Client: What is the target, and where on it does the antibody sit?

Consultant: The target is propionate kinase from Salmonella enterica, an enzyme that transfers phosphate between propionyl phosphate and ADP; the sequence may cover only one domain. The site is mostly helical, running from R62 to R82, with a neighbouring strand and loop from T55 to A59. It mixes greasy residues (V65, L67, L69, L81) with charged ones (R62, D63, E70, K71, R82).

Client: Here are the starting sequences, numbered sequentially along each chain.
Target: MTHNIMAINAGSSSLKFQLLAMPQGDMRCQGLIERIGMADAQVTIKTLSQKWQETVPVADHRDAVTLLLEKLLGYQIINSLRDIDGVGHRVAHGGEFFKRLDAGH
Starting antibody, heavy then light chain: VH: EVQLVESGGGLVQPGGSLRLSCAASGFTFDDYTMHWVRQAPGKGLEWVASIFPALGYTYYADSVKGRFTISADTSKNTAYLQMNSLRAEDTAVYYCARPGGIFASGLSALLYWGQGTLVTVSS VL: DIQMTQSPSSLSASVGDRVTITCRASQSVSYGVAWYQQKPGKAPKLLIYSDSNLQSGVPSRFSGSRSGTDFTLTISSLQPEDFATYYCQQKRVVRLTFGQGTKVEIK

In silico complex, binder last:
Amino acid sequence: MTHNIMAINAGSSSLKFQLLAMPQGDMRCQGLIERIGMADAQVTIKTLSQKWQETVPVADHRDAVTLLLEKLLGYQIINSLRDIDGVGHRVAHGGEFFKRLDAGH
Amino acid sequence: EVQLVESGGGLVQPGGSLRLSCAASGFTFDDYTMHWVRQAPGKGLEWVASIFPALGYTYYADSVKGRFTISADTSKNTAYLQMNSLRAEDTAVYYCARPGGIFASGLSALLYWGQGTLVTVSS
Amino acid sequence: DIQMTQSPSSLSASVGDRVTITCRASQSVSYGVAWYQQKPGKAPKLLIYSDSNLQSGVPSRFSGSRSGTDFTLTISSLQPEDFATYYCQQKRVVRLTFGQGTKVEIK
């Protein structure tokens, strides 16, 4: 049984994410939004087969998360937000450790 | 088929309150932002408020901030607009709307609109 | 906030005319502009999204274009059913801004 887990790491002006297929650990998608708060924020989303990049305004981290989810749906990386079974996220630290793991409720 | 149906409009005195509903069907409710757009008699379209139900993020036009509250009940596939401290200039037809298809980056354009519900603020 | 200034506010035209409506953004618009048609008593109808993409079911006489911060809706040969009010719209990620509208009337 495959579970899709989104790992999110938020910096002061950035948002990094991975979408992982568990328990296998396969990375379905990864991405980065940089320069959050600026008119020229950089949005990069990458799968094994495709890469999308654009420069657009992203006012804050709420807009960054919203845009990320819109892009995952728009690029058909996921078919519904319900396809995300859990979210782990990290605040205020470098590295891959989650502050907490949501169970997808 | 995507459907949006507004309800809750009516006549209310200045300073009064009213709650509008937008009942949604035909799509996964949590996947899309929902928007309220109003149109005063003989005037243009004005964005009022938006919500992203999956995240609970809310957004307001400056003209209504502090007076209006947008919310959603995902179990009922319904968005709400609570309007308090109503003024004569809030008189309008209120539409709810949803962006178009995911493939078209539809978050930039409102493809689906309800029929609108009239709010009249008058003594 | 980005302001969207439409011109003209109204115009009169005859069936068969080429009609051009312009919308100017007060600053750069990166998420694209949409165009809507609205007839009296009806909800707006999406015509164009992302500057120039024609919505399914919209006649090919409608087209959209962009030059910098100027956005244009063109009706190549006006038809009787095209007499309506037209709105442009931009957005950031979620927030929206409409132009004030352009009424197209029969001459």
């Amino acid at each position: 049984m495959t579970h899709n887990i989104m790992a999110i790491n938020a910096g002061s002006s950035s948002l990094k994410f991975q979408l992982l297929a568990m328990p296998q650990g396969d990375m379905r998608c990864q991405g980065l939004i940089e320069r959050i708060g600026m008119a020229d924020a950089q949005v990069t989303i990458k799968t094994l087969s495709q890469k999308w990049q654009e420069t657009v305004p992203v006012a804050d981290h709420r807009d960054a998360v919203t845009l990320l989810l819109e892009k995952l749906l728009g690029y058909q990386i996921i078919n519904s937000l319900r396809d995300i079974d859990g979210v782990g996220h990290r605040v205020a630290h470098g590295g891959e450790f989650f502050k907490r793991l949501d169970a997808g409720h | 088929e995507v459907q949006l149906v507004e309800s809750g409009g009516g006549l209310v005195q200045p300073g009064g309150s009213l709650r509008l509903s937008c009942a949604a069907s035909g799509f996964t409710f949590d996947d899309y932002t929902m928007h309220w757009v109003r149109q005063a008699p003989g005037k243009g379209l004005e964005w009022v408020a938006s919500i992203f139900p999956a995240l609970g993020y809310t957004y307001y036009a400056d003209s209504v901030k502090g007076r209006f509250t947008i919310s959603a009940d995902t179990s009922k596939n319904t968005a709400y607009l609570q309007m308090n401290s109503l003024r004569a200039e809030d008189t309008a037809v209120y539409y709810c709307a949803r962006p178009g298809g995911i493939f078209a980056s539809g978050l930039s354009a409102l493809l689906y609109w309800g029929q609108g519900t009239l709010v009249t603020v008058s003594s | 906030d980005i302001q969207m200034t439409q011109s003209p506010s109204s115009l009169s035209a005859s069936v068969g005319d080429r009609v051009t409506i312009t919308c100017r953004a007060s600053q750069s618009v990166s998420y694209g502009v949409a165009w809507y048609q609205q007839k009296p008593g009806k909800a707006p109808k999406l015509l164009i999204y992302s500057d120039s993409n024609l919505q399914s079911g919209v006649p090919s006489r409608f087209s959209g274009s962009r030059s910098g911060t100027d956005f244009t809706l063109t009706i190549s040969s006006l038809q009787p059913e095209d007499f309506a009010t037209y709105y442009c719209q931009q957005k950031r990620v979620v927030r929206l801004t409409f132009g004030q509208g352009t009424k197209v009337e029969i001459k």
How does this antibody hold on, and how firm is the evidence?

Consultant: Every structure and every binding effect here is computed, not measured. H: and L: mark antibody residues; unprefixed ones belong to the target. In the model, H:F52 and H:L55 cover V65, T66, L69 and L81, while H:D31 hydrogen-bonds to S80 and to the backbone of L81. L:Y31 packs against V56 and P57, and L:V93 against D63, T66 and L67. This is the first working design.

Client: Trial 1 is a single change in CDR-H3, A to I at position H:104. What happens?

Consultant: Predicted affinity decreases, so the working design stays. H:A104 has no steady contact with the target, and H:I104 only grazes E70. The added greasy bulk probably finds too little surface to repay it.

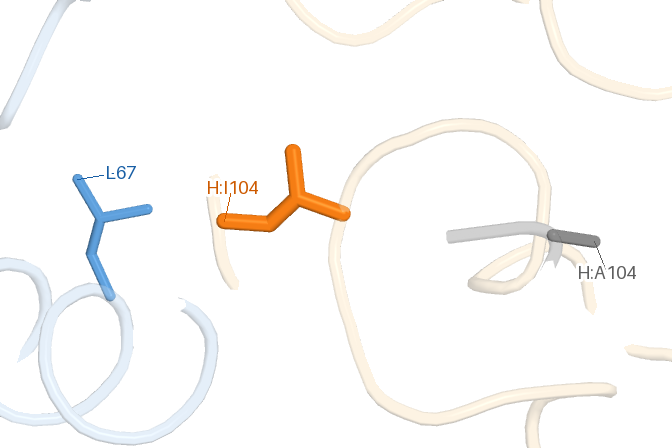
Close-up of A to I at position H:104, with the old side chain gray, the new one orange and target residue L67 blue. These views use one predicted model apiece and draw its polar contacts as dashes; the text goes by what most predictions agree on, which may be fewer bonds.

Client: Trial 2 combines D to S at position H:31, Y to Q at position H:59 and Y to S at position L:31. The effect?

Consultant: A large decrease in predicted affinity; none of it is kept. H:D31 held S80 and the backbone of L81, H:Y59 brushed R62, D63 and T66, and L:Y31 packed on V56 and P57. The variant has no reliable modelled pose, so its new contacts can't be read. All three replacements are smaller, which may leave the site poorly filled.

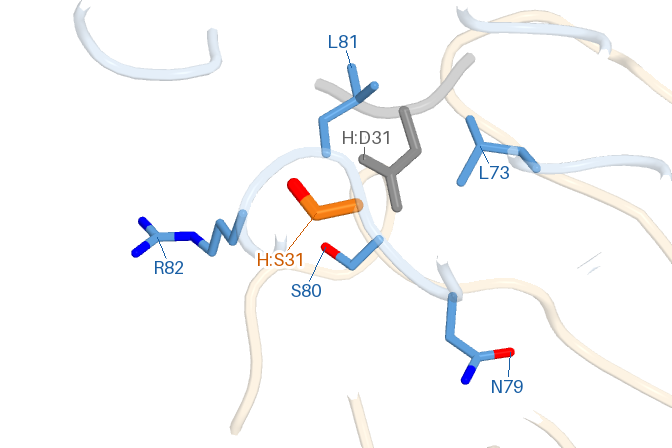
Close-up of D to S at position H:31, with target residues L73, N79, S80, L81 and R82.

Client: Trial 3 takes the same working design and makes I to V at position H:102, Y to H at position L:31 and V to T at position L:93.

Consultant: Predicted affinity again falls a long way, and the working design is unchanged. H:I102 only skims L73 and G74, but L:Y31 and L:V93 are both real contacts in the working design. Threonine is more polar than valine, which may suit the greasy side of L67 less well. With no dependable pose, the trial can't say which change does the harm.

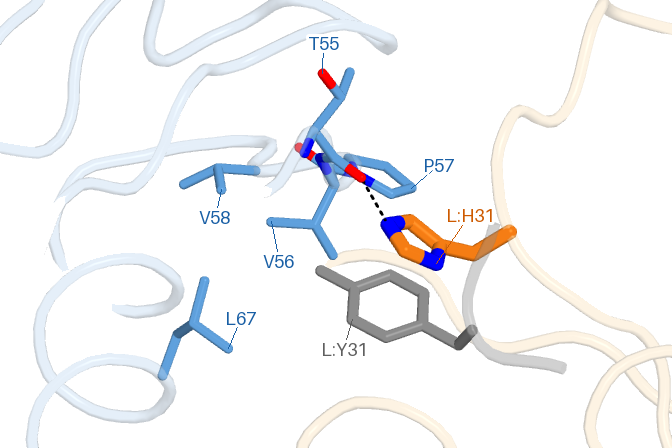
Close-up of Y to H at position L:31, with target residues T55, V56, P57, V58 and L67.

Client: In trial 4, D to Y at position H:31 comes with S to T at position L:30.

Consultant: Predicted affinity drops sharply, and both changes are set aside. H:D31 is small, charged and hydrogen-bonded to S80; tyrosine is much larger and uncharged, so it probably can't take over that role. L:S30 sits against V56 and P57, and threonine is a milder swap. The variant's pose is too uncertain to divide the blame.

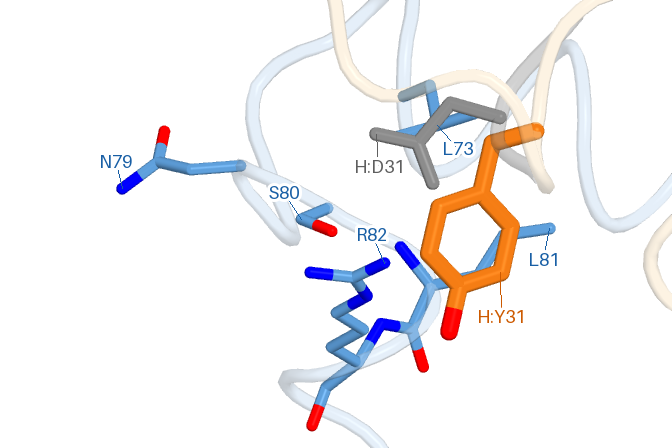
Close-up of D to Y at position H:31, with target residues L73, N79, S80, L81 and R82.

Client: Trial 5 changes one CDR-L3 residue, R to Y at position L:92.

Consultant: Predicted affinity increases, and this becomes the working design. L:R92 only packs on P57. L:Y92 packs on P57 and D63 and hydrogen-bonds to D63 and to the backbone of A59; H:Y59 also gains a hydrogen bond to T66. An aromatic ring with a hydroxyl plausibly suits this mix of proline and polar groups.

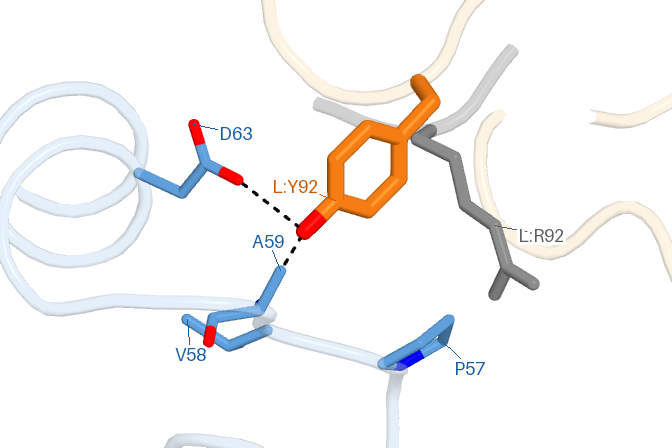
Close-up of R to Y at position L:92, with target residues P57, V58, A59 and D63.

Client: Trial 6 puts A to I at position H:104 into this new working design. Does the new background matter?

Consultant: Not enough: predicted affinity decreases, and alanine stays. H:I104 now packs on K71, but L:Y92 loses its hydrogen bond to D63. That loss may outweigh a greasy contact with a charged residue.

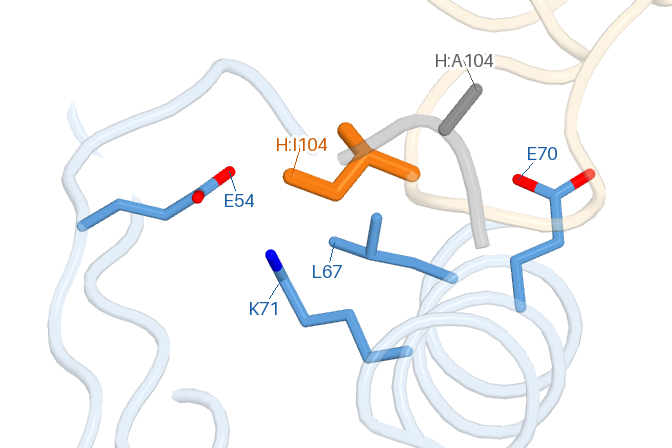
Close-up of A to I at position H:104, with target residues E54, L67, E70 and K71.

Client: Trial 7 makes that change alongside L to Y at position H:107 and S to Y at position H:108.

Consultant: Predicted affinity is lower, so the working design holds. Yet contacts multiply: H:I104 packs on K71, G74 and Y75 and pairs backbone to backbone with G74, as does H:I102. H:Y107 packs on E70 and L73, while H:Y108 merely brushes L67, E70 and K71. L:Y92 again loses D63, but the contacts as a whole don't explain the decline.

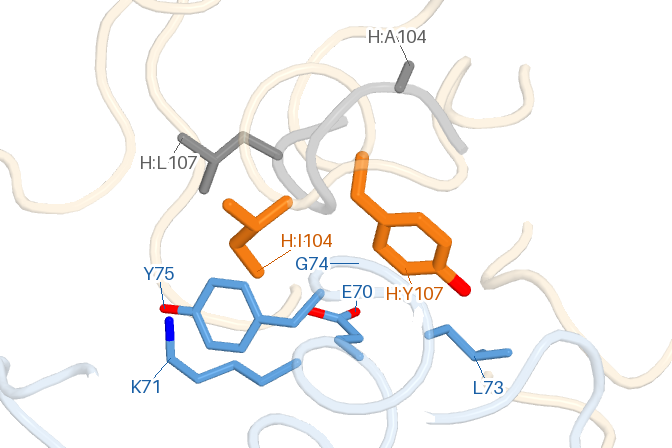
Close-up of A to I at position H:104 and L to Y at position H:107, with target residues E70, K71, L73, G74 and Y75.

Client: Trial 8 moves to CDR-H2 with G to S at position H:56 and Y to F at position H:57, plus Y to V at position L:31.

Consultant: Predicted affinity decreases greatly, and nothing carries over. H:F57 still packs on R62, V65 and F97 but loses the hydrogen bond to the backbone of F97. L:V31 keeps V56 but loses L67 and the hydrogen bond to the backbone of P57. H:S56 adds only a light touch on R100. Both tyrosines give up a hydroxyl, a likely part of the cost.

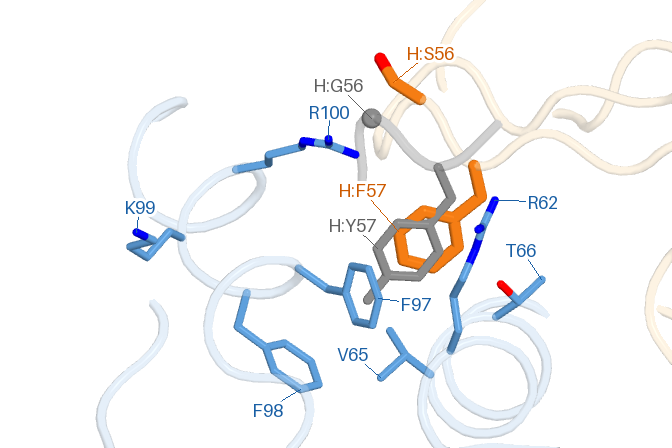
Close-up of Y to F at position H:57 and G to S at position H:56, with target residues R62, V65, T66, F97, F98, K99 and R100.

Client: Trial 9 pairs A to I at position H:104 with S to Y at position H:108.

Consultant: That lowers predicted affinity, leaving the working design as it is. H:I104 packs on K71, H:Y108 makes no steady contact, just like the serine before it, and L:Y92 loses its bond to D63. A large side chain that finds no partner probably offers little.

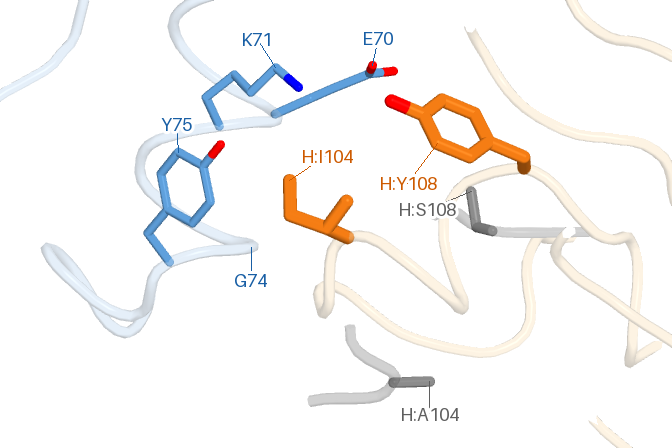
Close-up of A to I at position H:104 and S to Y at position H:108, with target residues E70, K71, G74 and Y75.

Client: Trial 10 has A to I at position H:104 once more, now with I to G at position H:102 and V to I at position L:29.

Consultant: This time predicted affinity increases, and all three changes enter the working design. H:G102 makes a backbone hydrogen bond to Q76, where isoleucine only skimmed L73 and G74. H:I104 packs on K71, G74 and Y75 and pairs backbone to backbone with G74. L:I29 just touches V56, and L:Y31 swaps its contacts with V56 and P57 for a hydrogen bond to E70. Glycine's small size may let the loop accept isoleucine, though the trial doesn't isolate that.

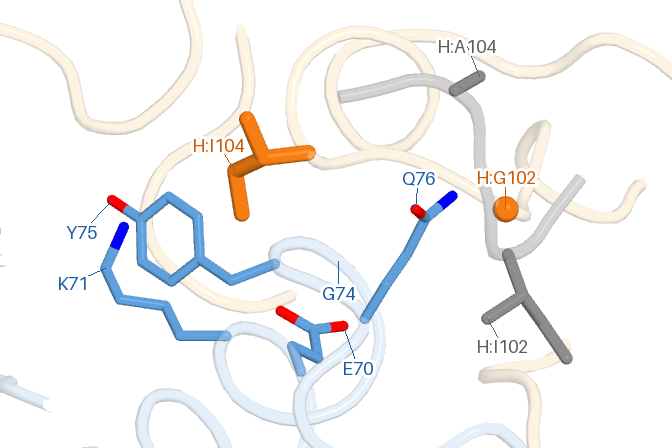
Close-up of A to I at position H:104 and I to G at position H:102, with target residues E70, K71, G74, Y75 and Q76.

Client: Trial 11 tries G to I at position H:102, I to V at position H:104 and R to Y at position L:95.

Consultant: Predicted affinity plunges, and the working design stays. L:R95 forms a salt bridge with D63, which uncharged tyrosine can't replace. Isoleucine also puts bulk back at H:102. The pose is unreliable, so the shares of the three changes remain unknown.

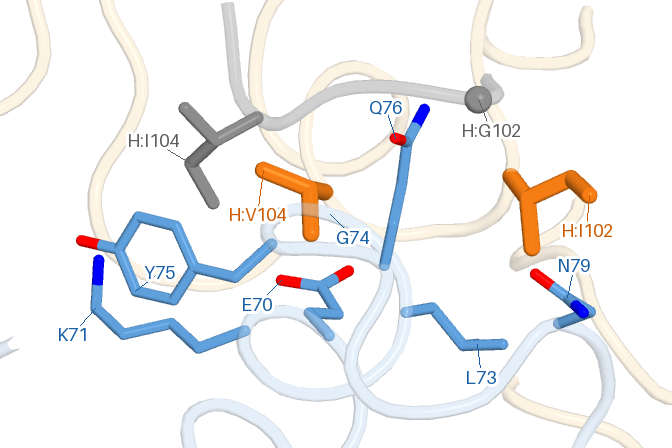
Close-up of I to V at position H:104 and G to I at position H:102, with target residues E70, K71, L73, G74, Y75, Q76 and N79.

Client: Trial 12 brings D to P at position H:31, S to R at position L:28 and Y to F at position L:31.

Consultant: Predicted affinity is essentially unchanged, so the working design isn't replaced. H:P31 loses the bonds to S80 and L81 and packs on R82. L:F31 packs on L67, E70 and K71 without the hydrogen bond to E70, and L:R28 finds no steady contact. Elsewhere, L:S30 gains bonds to E54 and K71 while H:G102 loses Q76. Gains and losses may simply offset each other.

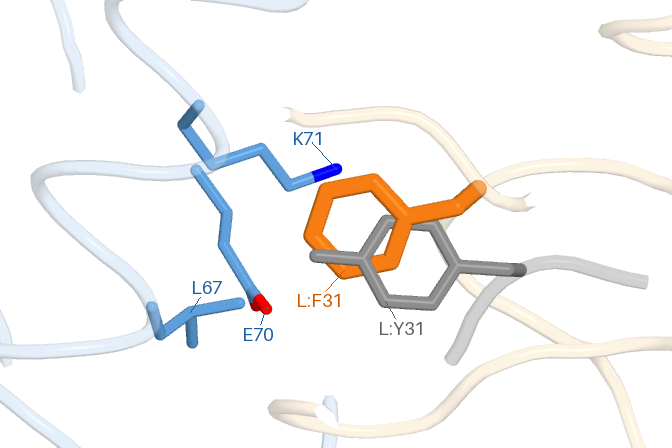
Close-up of Y to F at position L:31, with target residues L67, E70 and K71.

Client: Trial 13 changes L to D at position H:55 and G to S at position H:102.

Consultant: Predicted affinity decreases by a wide margin; neither change is kept. H:D55 gains a hydrogen bond to T66 and still touches L69, but loses V65. H:S102 packs on L73 and pairs with the backbone of G74, giving up Q76. A charge placed among greasy residues is a plausible cost, though the pair isn't separated.

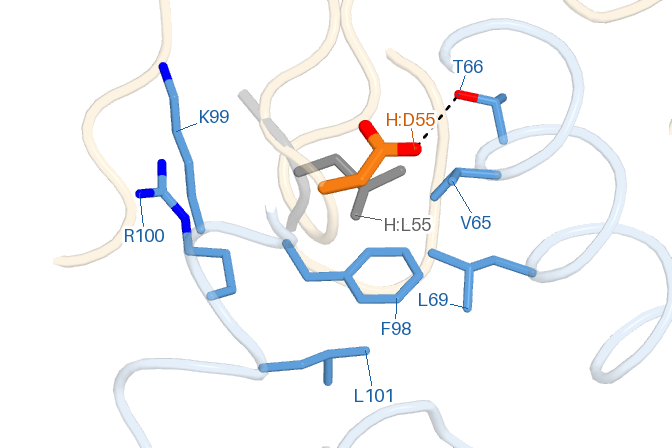
Close-up of L to D at position H:55, with target residues V65, T66, L69, F98, K99, R100 and L101.

Client: Trial 14 returns to CDR-H3 with F to N at position H:103 and L to Y at position H:107.

Consultant: Predicted affinity increases, and both changes join the working design. The contacts don't show why: H:Y107 packs on E70 as leucine did, H:N103 grazes only G74 where phenylalanine also reached Q76, and L:Y31 loses its hydrogen bond to E70.

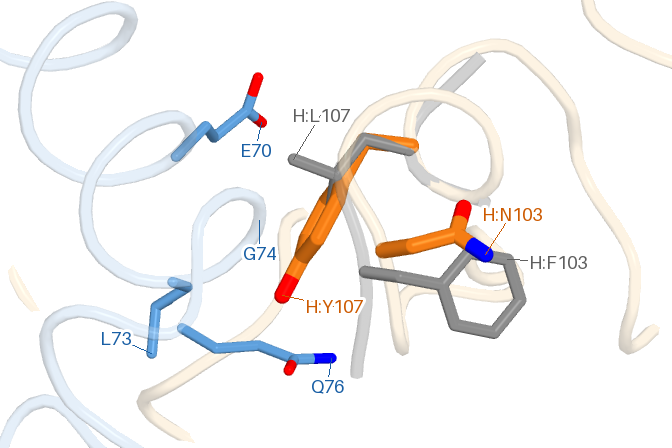
Close-up of L to Y at position H:107 and F to N at position H:103, with target residues E70, L73, G74 and Q76.

Client: Trial 15 makes D to I at position H:31 and N to S at position H:103.

Consultant: A steep fall in predicted affinity, so the working design remains. Isoleucine can't form the side-chain hydrogen bonds H:D31 makes to S80 and L81, a likely part of the loss. H:N103 only grazes G74. No trustworthy pose emerges to confirm the cause.

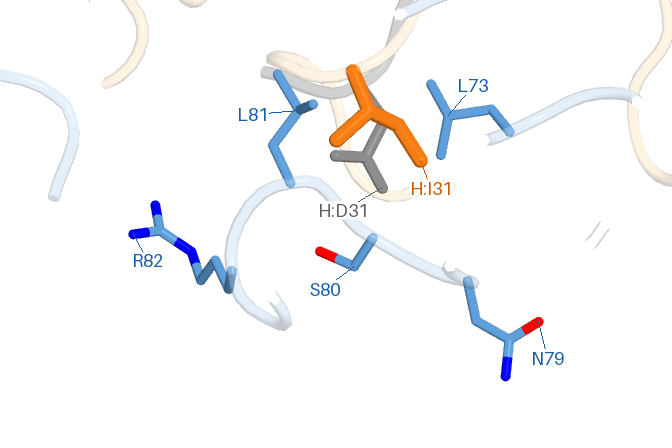
Close-up of D to I at position H:31, with target residues L73, N79, S80, L81 and R82.

Client: Trial 16 combines L to F at position H:55, Y to M at position L:31 and R to K at position L:95.

Consultant: Predicted affinity decreases heavily, and the working design stands. H:F55 packs on L69, F98 and L101 but leaves V65. L:M31 loses V56 and P57, and L:K95 loses the salt bridge with D63 despite keeping the positive charge. H:T28 and H:Y107 also lose their contacts with R82 and E70. Losing several anchors together probably explains the drop.

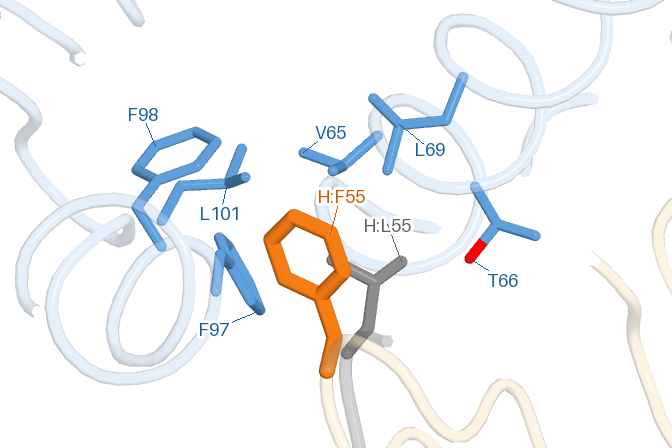
Close-up of L to F at position H:55, with target residues V65, T66, L69, F97, F98 and L101.

Client: So which design ends up best?

Consultant: The one from trial 14, with a predicted affinity far above the start's. It carries L:R92Y, H:I102G, H:A104I, L:V29I, H:F103N and H:L107Y.
Final antibody, heavy then light chain: VH: EVQLVESGGGLVQPGGSLRLSCAASGFTFDDYTMHWVRQAPGKGLEWVASIFPALGYTYYADSVKGRFTISADTSKNTAYLQMNSLRAEDTAVYYCARPGGGNISGYSALLYWGQGTLVTVSS VL: DIQMTQSPSSLSASVGDRVTITCRASQSISYGVAWYQQKPGKAPKLLIYSDSNLQSGVPSRFSGSRSGTDFTLTISSLQPEDFATYYCQQKYVVRLTFGQGTKVEIK

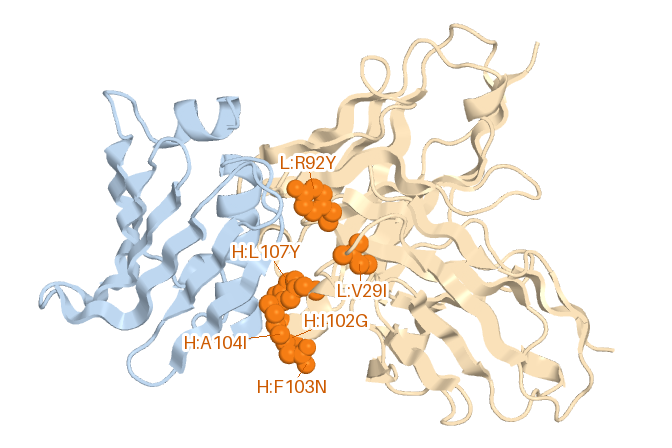
The whole final complex, with the target pale blue, the binder pale orange and the side chains that differ from the start shown as orange spheres.

Client: What does this target want from a binder?

Consultant: The predictions favor a greasy, well-fitted CDR-H2: H:F52 and H:L55 on V65, T66, L69 and L81. At H:55, both aspartate and phenylalanine appear in trials that fall far, though never alone. H:Y57 belongs beside R62 and V65, probably with its hydroxyl.

At H:31, aspartate is the safest choice, bonding to S80 and L81. Serine, tyrosine and isoleucine all appear in large losses, but proline, in company, holds level, so the rule isn't absolute.

In CDR-H3, the predictions favor glycine at H:102 together with isoleucine at H:104, near K71, G74, Y75 and Q76. Isoleucine at H:104 lowers predicted affinity in every trial that keeps isoleucine at H:102. Tyrosine at H:107 sits against E70, but its own contribution is unproven.

On the light chain, tyrosine at L:92 has the clearest support, since it was tested alone; it meets P57 and A59. An aromatic residue suits L:31: histidine, serine, valine and methionine all appear in large losses, while phenylalanine comes with no real change. Arginine at L:95 pairs with D63, and neither tyrosine nor lysine looks like a good substitute. What to avoid is bulk without a partner, charge in the greasy patch, and giving up several anchors at once.